How can a small protein cover an oily patch while accommodating the charges around it? That is the problem posed by this site on ribosomal RNA large subunit methyltransferase H from the Terrabacteria group, where helices and a loop display phenylalanine, leucine and valine among acidic and basic side chains.

Target sequence: MNIKILCVGKLSEKFLKDACDEYKKRISAFSKIEIIEIPEEKILTQTPSKLEIENVLKKEERRILNKISDSDFVITLEILGKSIGSEDFSKFLEDKMNDGNSKFIFVIGGSFGLGDEIKKRSNFKLSFSKFTLPHQLFRVVLLEQIYRAFKIMNNQIYHK

Starting minibinder, 63 residues: STKEELVAYIRRTMTEAFRASKAAGLDDYLDDLVGAMRPILKDLGLMTDEQIDRMVREIKAAR

The two are predicted to dock like this:
């Protein structure tokens, strides 16, 4: 199984980087994992127009889509996505692996979210919160949920 | 330390979320954030369930 996390932007704080590195290390015991930071487009004004936001999203989504193959199973993190518990998320990943998917791509947008083309490419839209979290925190949350999903998979026979 | 900074960051984030959600009448927003952060705080050895519950009570009680 191969997991790739595509994240728009960089982590601003060492403590966030260290938390992500710890979970990446833990996940690596179960799966190949790669975290790729996509360059964030900068807007020079504090109150960008709708067109400026659309241009940012188009540039960012092009960079994201360039790292995705047709055979990849794409999971986007979206507020309006499906909220599922850790047991169901673990079973979802296991079922998709058993269906022949070997490459999973998780996508975290930047400050303006995700463009329409990456949302259309998505095979599954996942939500961790009904409300917006700070986007850098989503990376830590996602990594913990993936780690938890692997822990559940490896303990299913033990816990049954 | 880096661990203390992460705890402070999470506490600040939860406090801001609570204040914003209370002003907007969205009382379950803090609960969602706490649910997402609790396993992280425990897995990284930063806080116990009791410490997290106390932190949440302190945030809700603060002025």
């Amino acid at each position: 199984m191969n997991i790739k996390i595509l994240c728009v932007g960089k982590l601003s704080e060492k403590f966030l980087k260290d938390a992500c590195d710890e979970y990446k290390k833990r996940i690596s015991a179960f799966s190949k994992i790669e975290i790729i930071e996509i360059p964030e487009e900068k807007i020079l004004t504090q109150t960008p127009s709708k067109l400026e936001i659309e241009n940012v999203l188009k540039k960012e989504e092009r960079r994201i889509l360039n790292k995705i193959s047709d055979s990849d199973f794409v999971i986007t993190l979206e507020i309006l996505g499906k909220s599922i518990g850790s047991e169901d998320f673990s079973k979802f990943l296991e079922d998709k692996m058993n269906d022949g998917n070997s490459k999973f791509i998780f996508v975290i947008g930047g400050s303006f979210g995700l463009g329409d083309e990456i949302k259309k490419r998505s095979n599954f839209k996942l939500s961790f919160s009904k409300f917006t979290l700070p986007h850098q925190l989503f990376r830590v949350v996602l990594l913990e949920q993936i780690y938890r999903a692997f822990k559940i998979m490896n303990n299913q026979i033990y816990h049954k | 330390s880096t661990k203390e900074e992460l705890v402070a960051y999470i506490r600040r984030t939860m406090t801001e979320a609570f204040r914003a959600s209370k002003a907007a009448g969205l009382d379950d927003y803090l609960d969602d954030l706490v649910g997402a952060m609790r396993p992280i705080l425990k897995d990284l050895g930063l806080m116990t369930d009791e410490q997290i519950d106390r932190m949440v009570r302190e945030i809700k009680a603060a002025r």

None of these binders has been made or assayed, so all structures and outcomes are predictions. Residues belong to the binder unless marked as the target's. At the start, helix 1 lies against target Phe15, while helix 2 runs from target Phe131 across to target Tyr23. Each candidate is built from and compared with the parent, the best design so far.

Problem: What does Leu6Ile/Tyr29Phe/Leu44Asn/Met47Leu do to the starting design?

Solution: It scores below the parent, with no reliable binding pose. In the parent, Leu44 rests against target Ala19, Glu22 and Tyr23, so a polar asparagine may remove useful packing, although the other changes could share the blame.

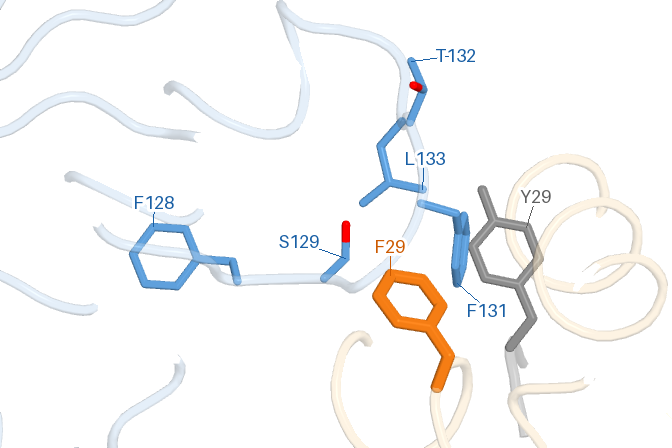
Tyr29Phe near target Phe131 and Thr132, with the old side chain gray, the new one orange and target residues blue. Only one of the repeated predictions is pictured each time, with dashes for its possible hydrogen bonds; the text goes by what most predictions agree on, which may be fewer bonds.

Problem: How does Thr13Val/Asp28Ser/Leu33Lys/Asp43Gln fare?

Solution: The modelled interaction gets weaker, and the binder's placement becomes uncertain. Lysine brings a charge to where Leu33 meets target Leu133, a plausible cost. Replacing Asp43 also puts its hydrogen bond to target Tyr23 at risk.

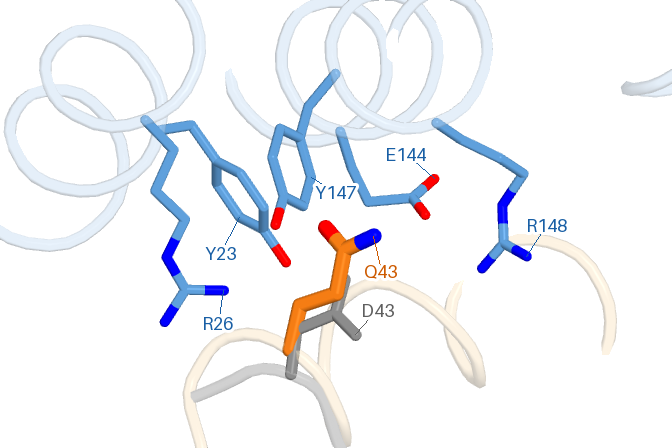
Asp43Gln laid onto the parent's pose, near target Tyr23, Arg26 and Glu144.

Problem: What follows from Glu5Gln/Tyr9Arg/Tyr29Phe?

Solution: The set is predicted to destabilize the complex. No dependable pose emerges, but the parent's Tyr9 ring lies against target Phe15 and Leu16, a nonpolar surface that probably suits arginine poorly.

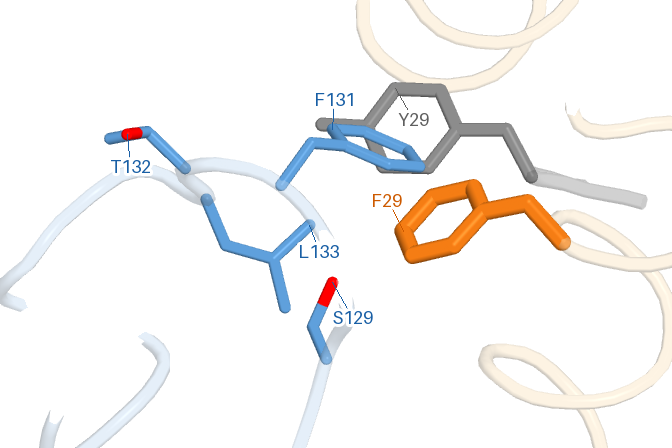
Tyr29Phe beside target Ser129, Phe131, Thr132 and Leu133.

Problem: What is the effect of Thr2Ser alone?

Solution: The modelled interaction gets much stronger, and this candidate becomes the parent. Threonine leans on target Phe15 and Asp18; serine, a methyl group smaller, keeps the first contact and forms a hydrogen bond to the aspartate. That bond probably helps anchor the start of helix 1, outweighing Leu26's lost contact with target Phe131.

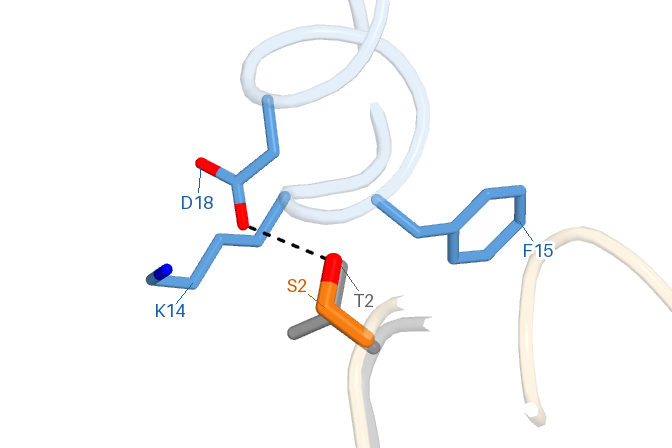
Thr2Ser with target Lys14, Phe15 and Asp18.

Problem: With Ser2 in place, how does Glu5Val/Tyr9Arg/Met37Tyr compare?

Solution: It scores far below the parent and cannot be placed with confidence. Arginine again replaces a ring lying on nonpolar residues, and a bulky tyrosine may crowd the spot where Met37 meets target Leu137. Neither effect is isolated.

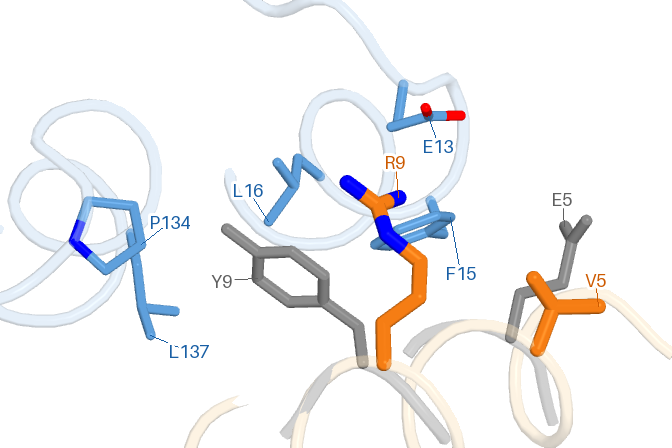
Tyr9Arg and Glu5Val laid onto the parent's pose, near target Phe15, Leu16 and Leu137.

Problem: What happens with Lys22Val/Tyr29Phe/Leu33Val/Ala36Leu?

Solution: These changes are predicted to stabilize the complex, and all four are carried forward. Where alanine only grazed the surface, Leu36 reaches target Phe128 and Val141. Phe29 keeps target Phe131 and adds target Lys130, Val33 retains leucine's partners, and position 22 stays out of contact. Fuller nonpolar packing is the likely benefit, though no single change can claim it.

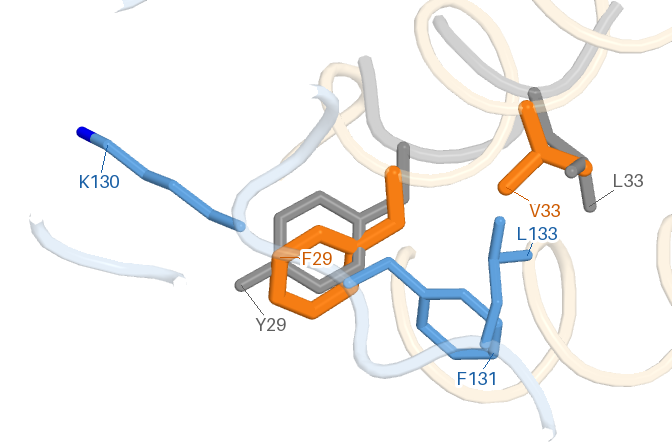
Tyr29Phe and Leu33Val with target Lys130, Phe131 and Leu133.

Problem: Where does Asp32Ser/Met37Ala/Leu41Phe leave the design?

Solution: It scores about level with the parent, which stays. Ser32 gains a hydrogen bond to target Ser129, while Ala37 gives up methionine's contact with target Leu137, so gain and loss may cancel. Phe41 makes no lasting contact.

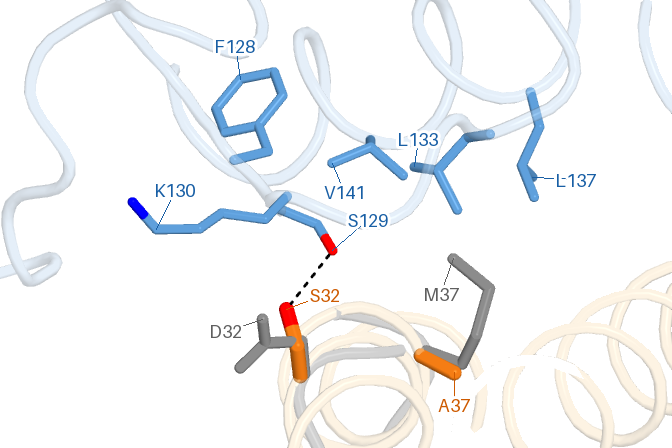
Asp32Ser and Met37Ala near target Ser129, Leu133 and Leu137.

Problem: How does the complex respond to Tyr9Trp/Phe29Asp/Val33Met/Asp43Trp?

Solution: The modelled interaction gets much weaker. Trp9 and Met33 keep their predecessors' partners, but Trp43 abandons the hydrogen bonds to target Tyr23 and Arg26 and rests on target Tyr147. Asp29 sets a charge against target Phe131, which also loses contact with Ala17 and Ala20. Both disruptions plausibly contribute.

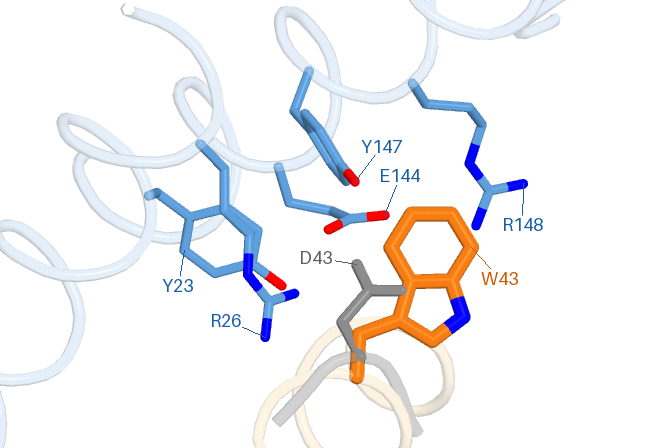
Asp43Trp among target Tyr23, Arg26 and Tyr147.

Problem: What comes of Ala17Asn/Phe29Met/Pro39Val?

Solution: This candidate scores below the parent. Met29 and Val39 preserve the old contacts, but Asn17 only brushes target Phe131, where alanine sat closely. Ala20, Val33 and Leu36 each lose a contact along the same target loop, suggesting a looser fit there.

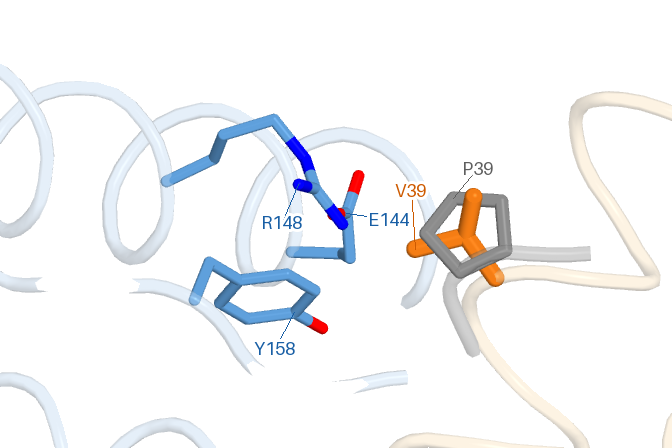
Pro39Val beside target Glu144, Arg148 and Tyr158.

Problem: What is predicted for Ser2Tyr/Tyr9Trp/Thr13Ser/Asp32Glu?

Solution: The combination is expected to destabilize the complex greatly. Position 2 loses its hydrogen bond to target Asp18, position 9 its contact with target Pro134, and position 13 its contact with target Leu137. Glu32 hydrogen-bonds to target Ser129 and Asp28 gains a salt bridge to target Lys130, but these apparently cannot offset the losses along helix 1.

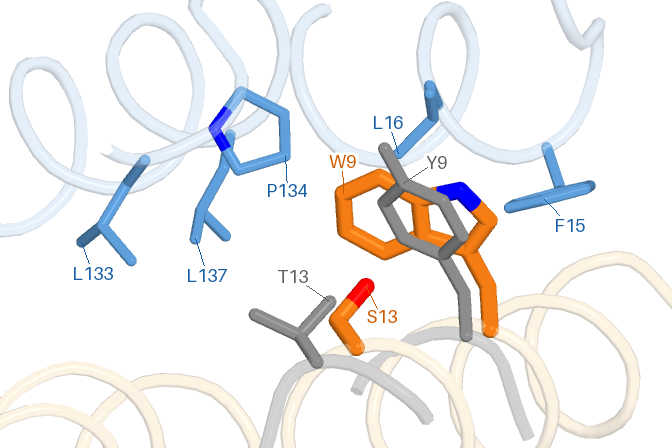
Tyr9Trp and Thr13Ser near target Phe15, Pro134 and Leu137.

Problem: How does Thr13Ala/Phe18Ser/Asp32Ser compare with the parent?

Solution: The modelled interaction is essentially unchanged, and the parent is kept. Ala13 has only a glancing hold on target Leu137 and Phe29 slips off target Lys130, perhaps balancing Ser32's hydrogen bond to target Ser129. Position 18 is outside the interface.

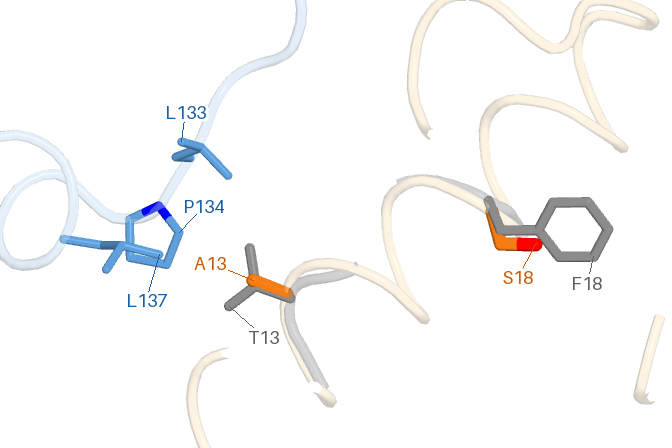
Thr13Ala and Phe18Ser, shown with target Leu133, Pro134 and Leu137.

Problem: What does Leu41Phe do by itself?

Solution: It scores about the same as the parent and is not adopted. Neither side chain steadily touches the target, which probably explains why exchanging one large nonpolar group for another matters so little.

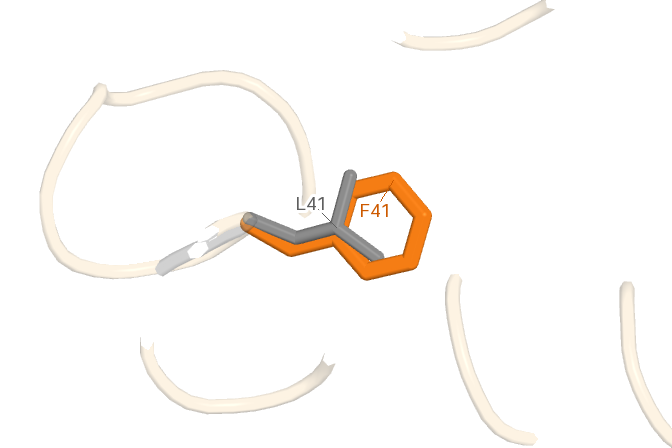
Leu41Phe, with no target residue close enough to be drawn.

Problem: What results from Glu5Asp/Glu16Met/Phe29Leu/Asp43Tyr?

Solution: Together they weaken the modelled interaction. The first three positions keep their partners. Tyr43 retains the backbone hydrogen bond to target Arg26 but loses both the hydrogen bond and the packing with target Tyr23, making it the likeliest cause.

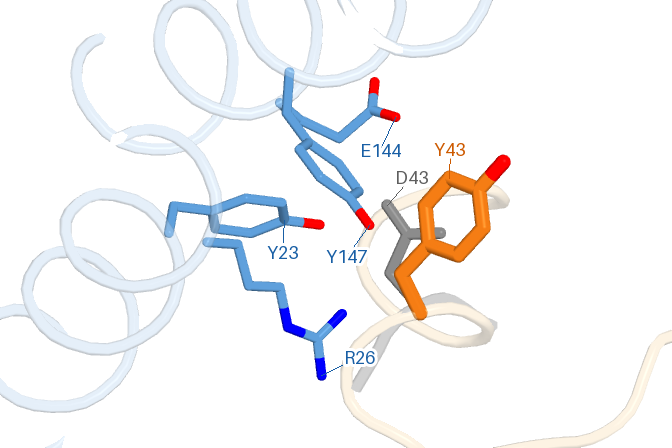
Asp43Tyr with target Tyr23, Arg26, Glu144 and Tyr147.

Problem: How does Glu5Trp/Tyr9His/Ile40Val/Leu44Lys turn out?

Solution: It scores far below the parent, and no trustworthy pose is found. All four original residues touch the target. Shortening Ile40 may leave a gap over target Val140 and Val141, while histidine and lysine bring more polar groups to two other packing sites.

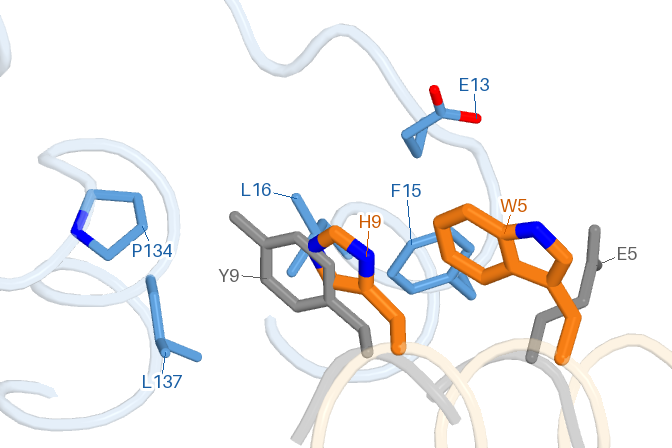
Tyr9His and Glu5Trp laid onto the parent's pose, near target Phe15, Leu16 and Pro134.

Problem: What about Glu5Gln/Pro39Ile/Leu44Ile?

Solution: The changes are predicted to destabilize the complex. Gln5 and Ile39 keep the same neighbours, but Ile44 no longer reaches target Ala19, perhaps because it branches closer to the backbone than leucine. Asp43 also trades its backbone hydrogen bond to target Arg26 for a salt bridge, and Phe29 loses target Lys130, so the cause is uncertain.

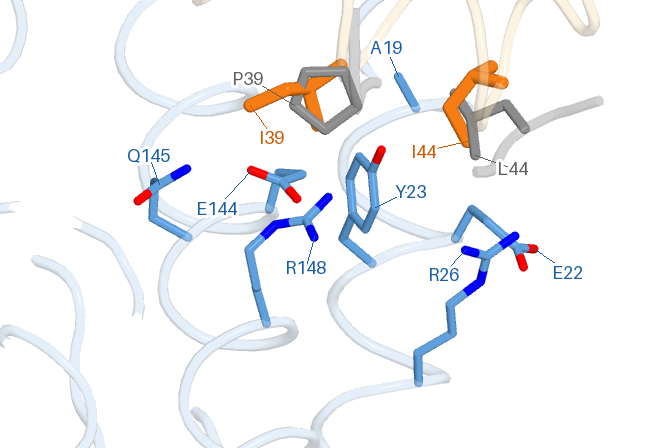
Leu44Ile and Pro39Ile near target Ala19, Tyr23, Glu144 and Arg148.

Problem: What is the outcome of Phe18Ser/Leu26Asn/Asp27Glu?

Solution: The candidate scores above the parent and replaces it. None of these positions holds a steady target contact before or after, although Asp32 now settles against target Ser129. The contacts explain little here; polar replacements for two nonpolar side chains may help indirectly.

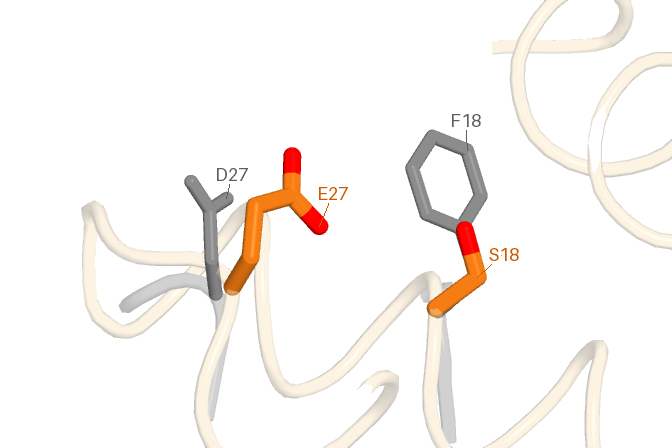
Phe18Ser and Asp27Glu, with no target residue near enough to appear.

Problem: How does Ser2Asn/Leu6Met/Glu16Arg/Ala17Arg affect this new parent?

Solution: The modelled interaction gets weaker. Asn2 still hydrogen-bonds to target Asp18, and Met6 still meets target Phe15. However, Arg17 merely skims target Phe131, Ala20 leaves that ring, and Asp32 loses a hydrogen bond to target Ser129. A long, charged side chain probably fits poorly where alanine approached the loop.

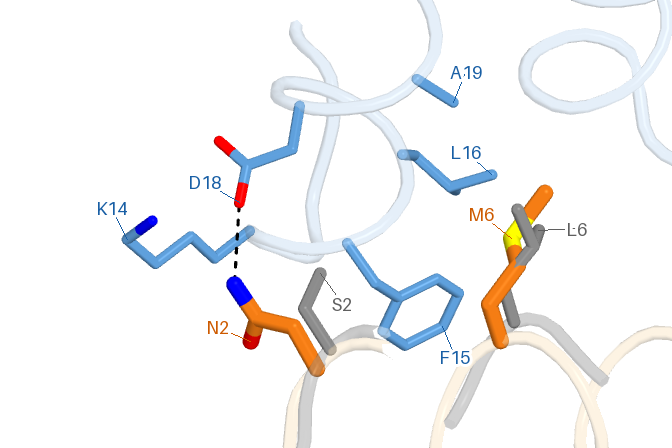
Ser2Asn and Leu6Met beside target Lys14, Phe15, Leu16 and Asp18.

Problem: What happens when Leu6Gln is the only change?

Solution: It is predicted to destabilize the complex severely. Glutamine still touches target Phe15, but the binder shifts: Ser2 and Glu5 leave that ring, and the hydrogen bond to target Asp18 disappears. New contacts from Tyr9, Ile10 and Thr13 do not compensate. Leucine's nonpolar surface seems to hold helix 1 in register.

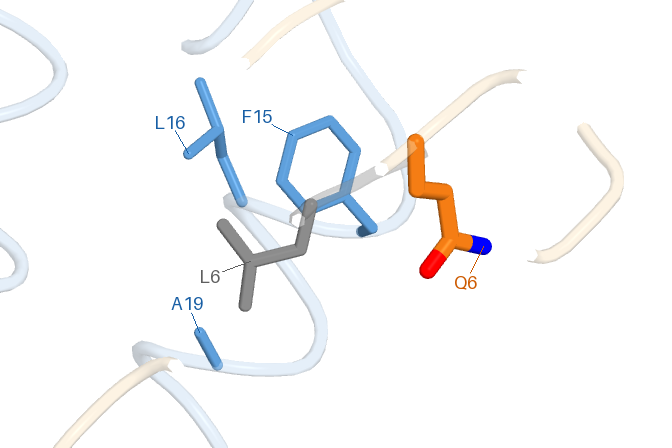
Leu6Gln with target Phe15, Leu16 and Ala19.

The best design combines Thr2Ser, Lys22Val/Tyr29Phe/Leu33Val/Ala36Leu and Phe18Ser/Leu26Asn/Asp27Glu. It scores far above the start, with a confidently predicted interface.

Final sequence: SSKEELVAYIRRTMTEASRASVAAGNEDFLDDVVGLMRPILKDLGLMTDEQIDRMVREIKAAR

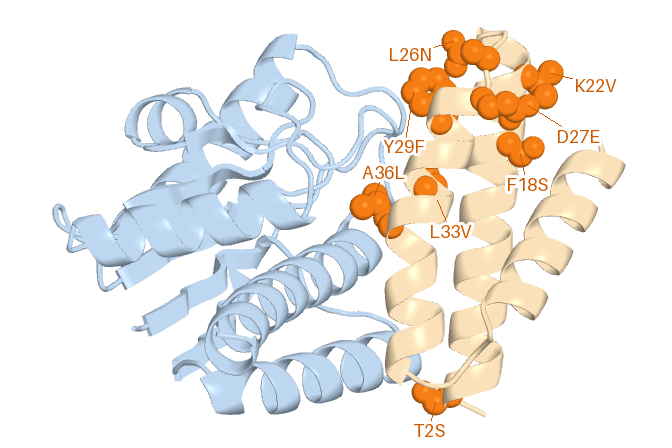
The whole final complex, with the target pale blue, the binder pale orange and side chains that differ from the start as orange spheres.

The predictions favor continuous nonpolar packing with hydrogen bonds at its edges. On helix 1, the clearest evidence, from single changes, supports serine at position 2 for bonding to target Asp18 and leucine at 6 against target Phe15. Grouped changes suggest keeping tyrosine at 9 over target Phe15, Leu16 and Leu137, and small alanines at 17 and 20 beside target Phe131.

On helix 2, they favor nonpolar Phe29, Val33 and Leu36 along the target loop, Ile40 over target Val140 and Val141, and Leu44 against target Ala19 and Tyr23. Asp43 appears worth keeping for its hydrogen bonds, despite the like charge of nearby target Glu144. Positions 18 and 41, outside the interface, allow more freedom.

The predictions disfavor glutamine at 6 and, less certainly, charges at 9, 29, 33 or 44, larger polar groups at 17, and bulky rings at 43. Even an added salt bridge is not expected to rescue a binder that gives up its close packing.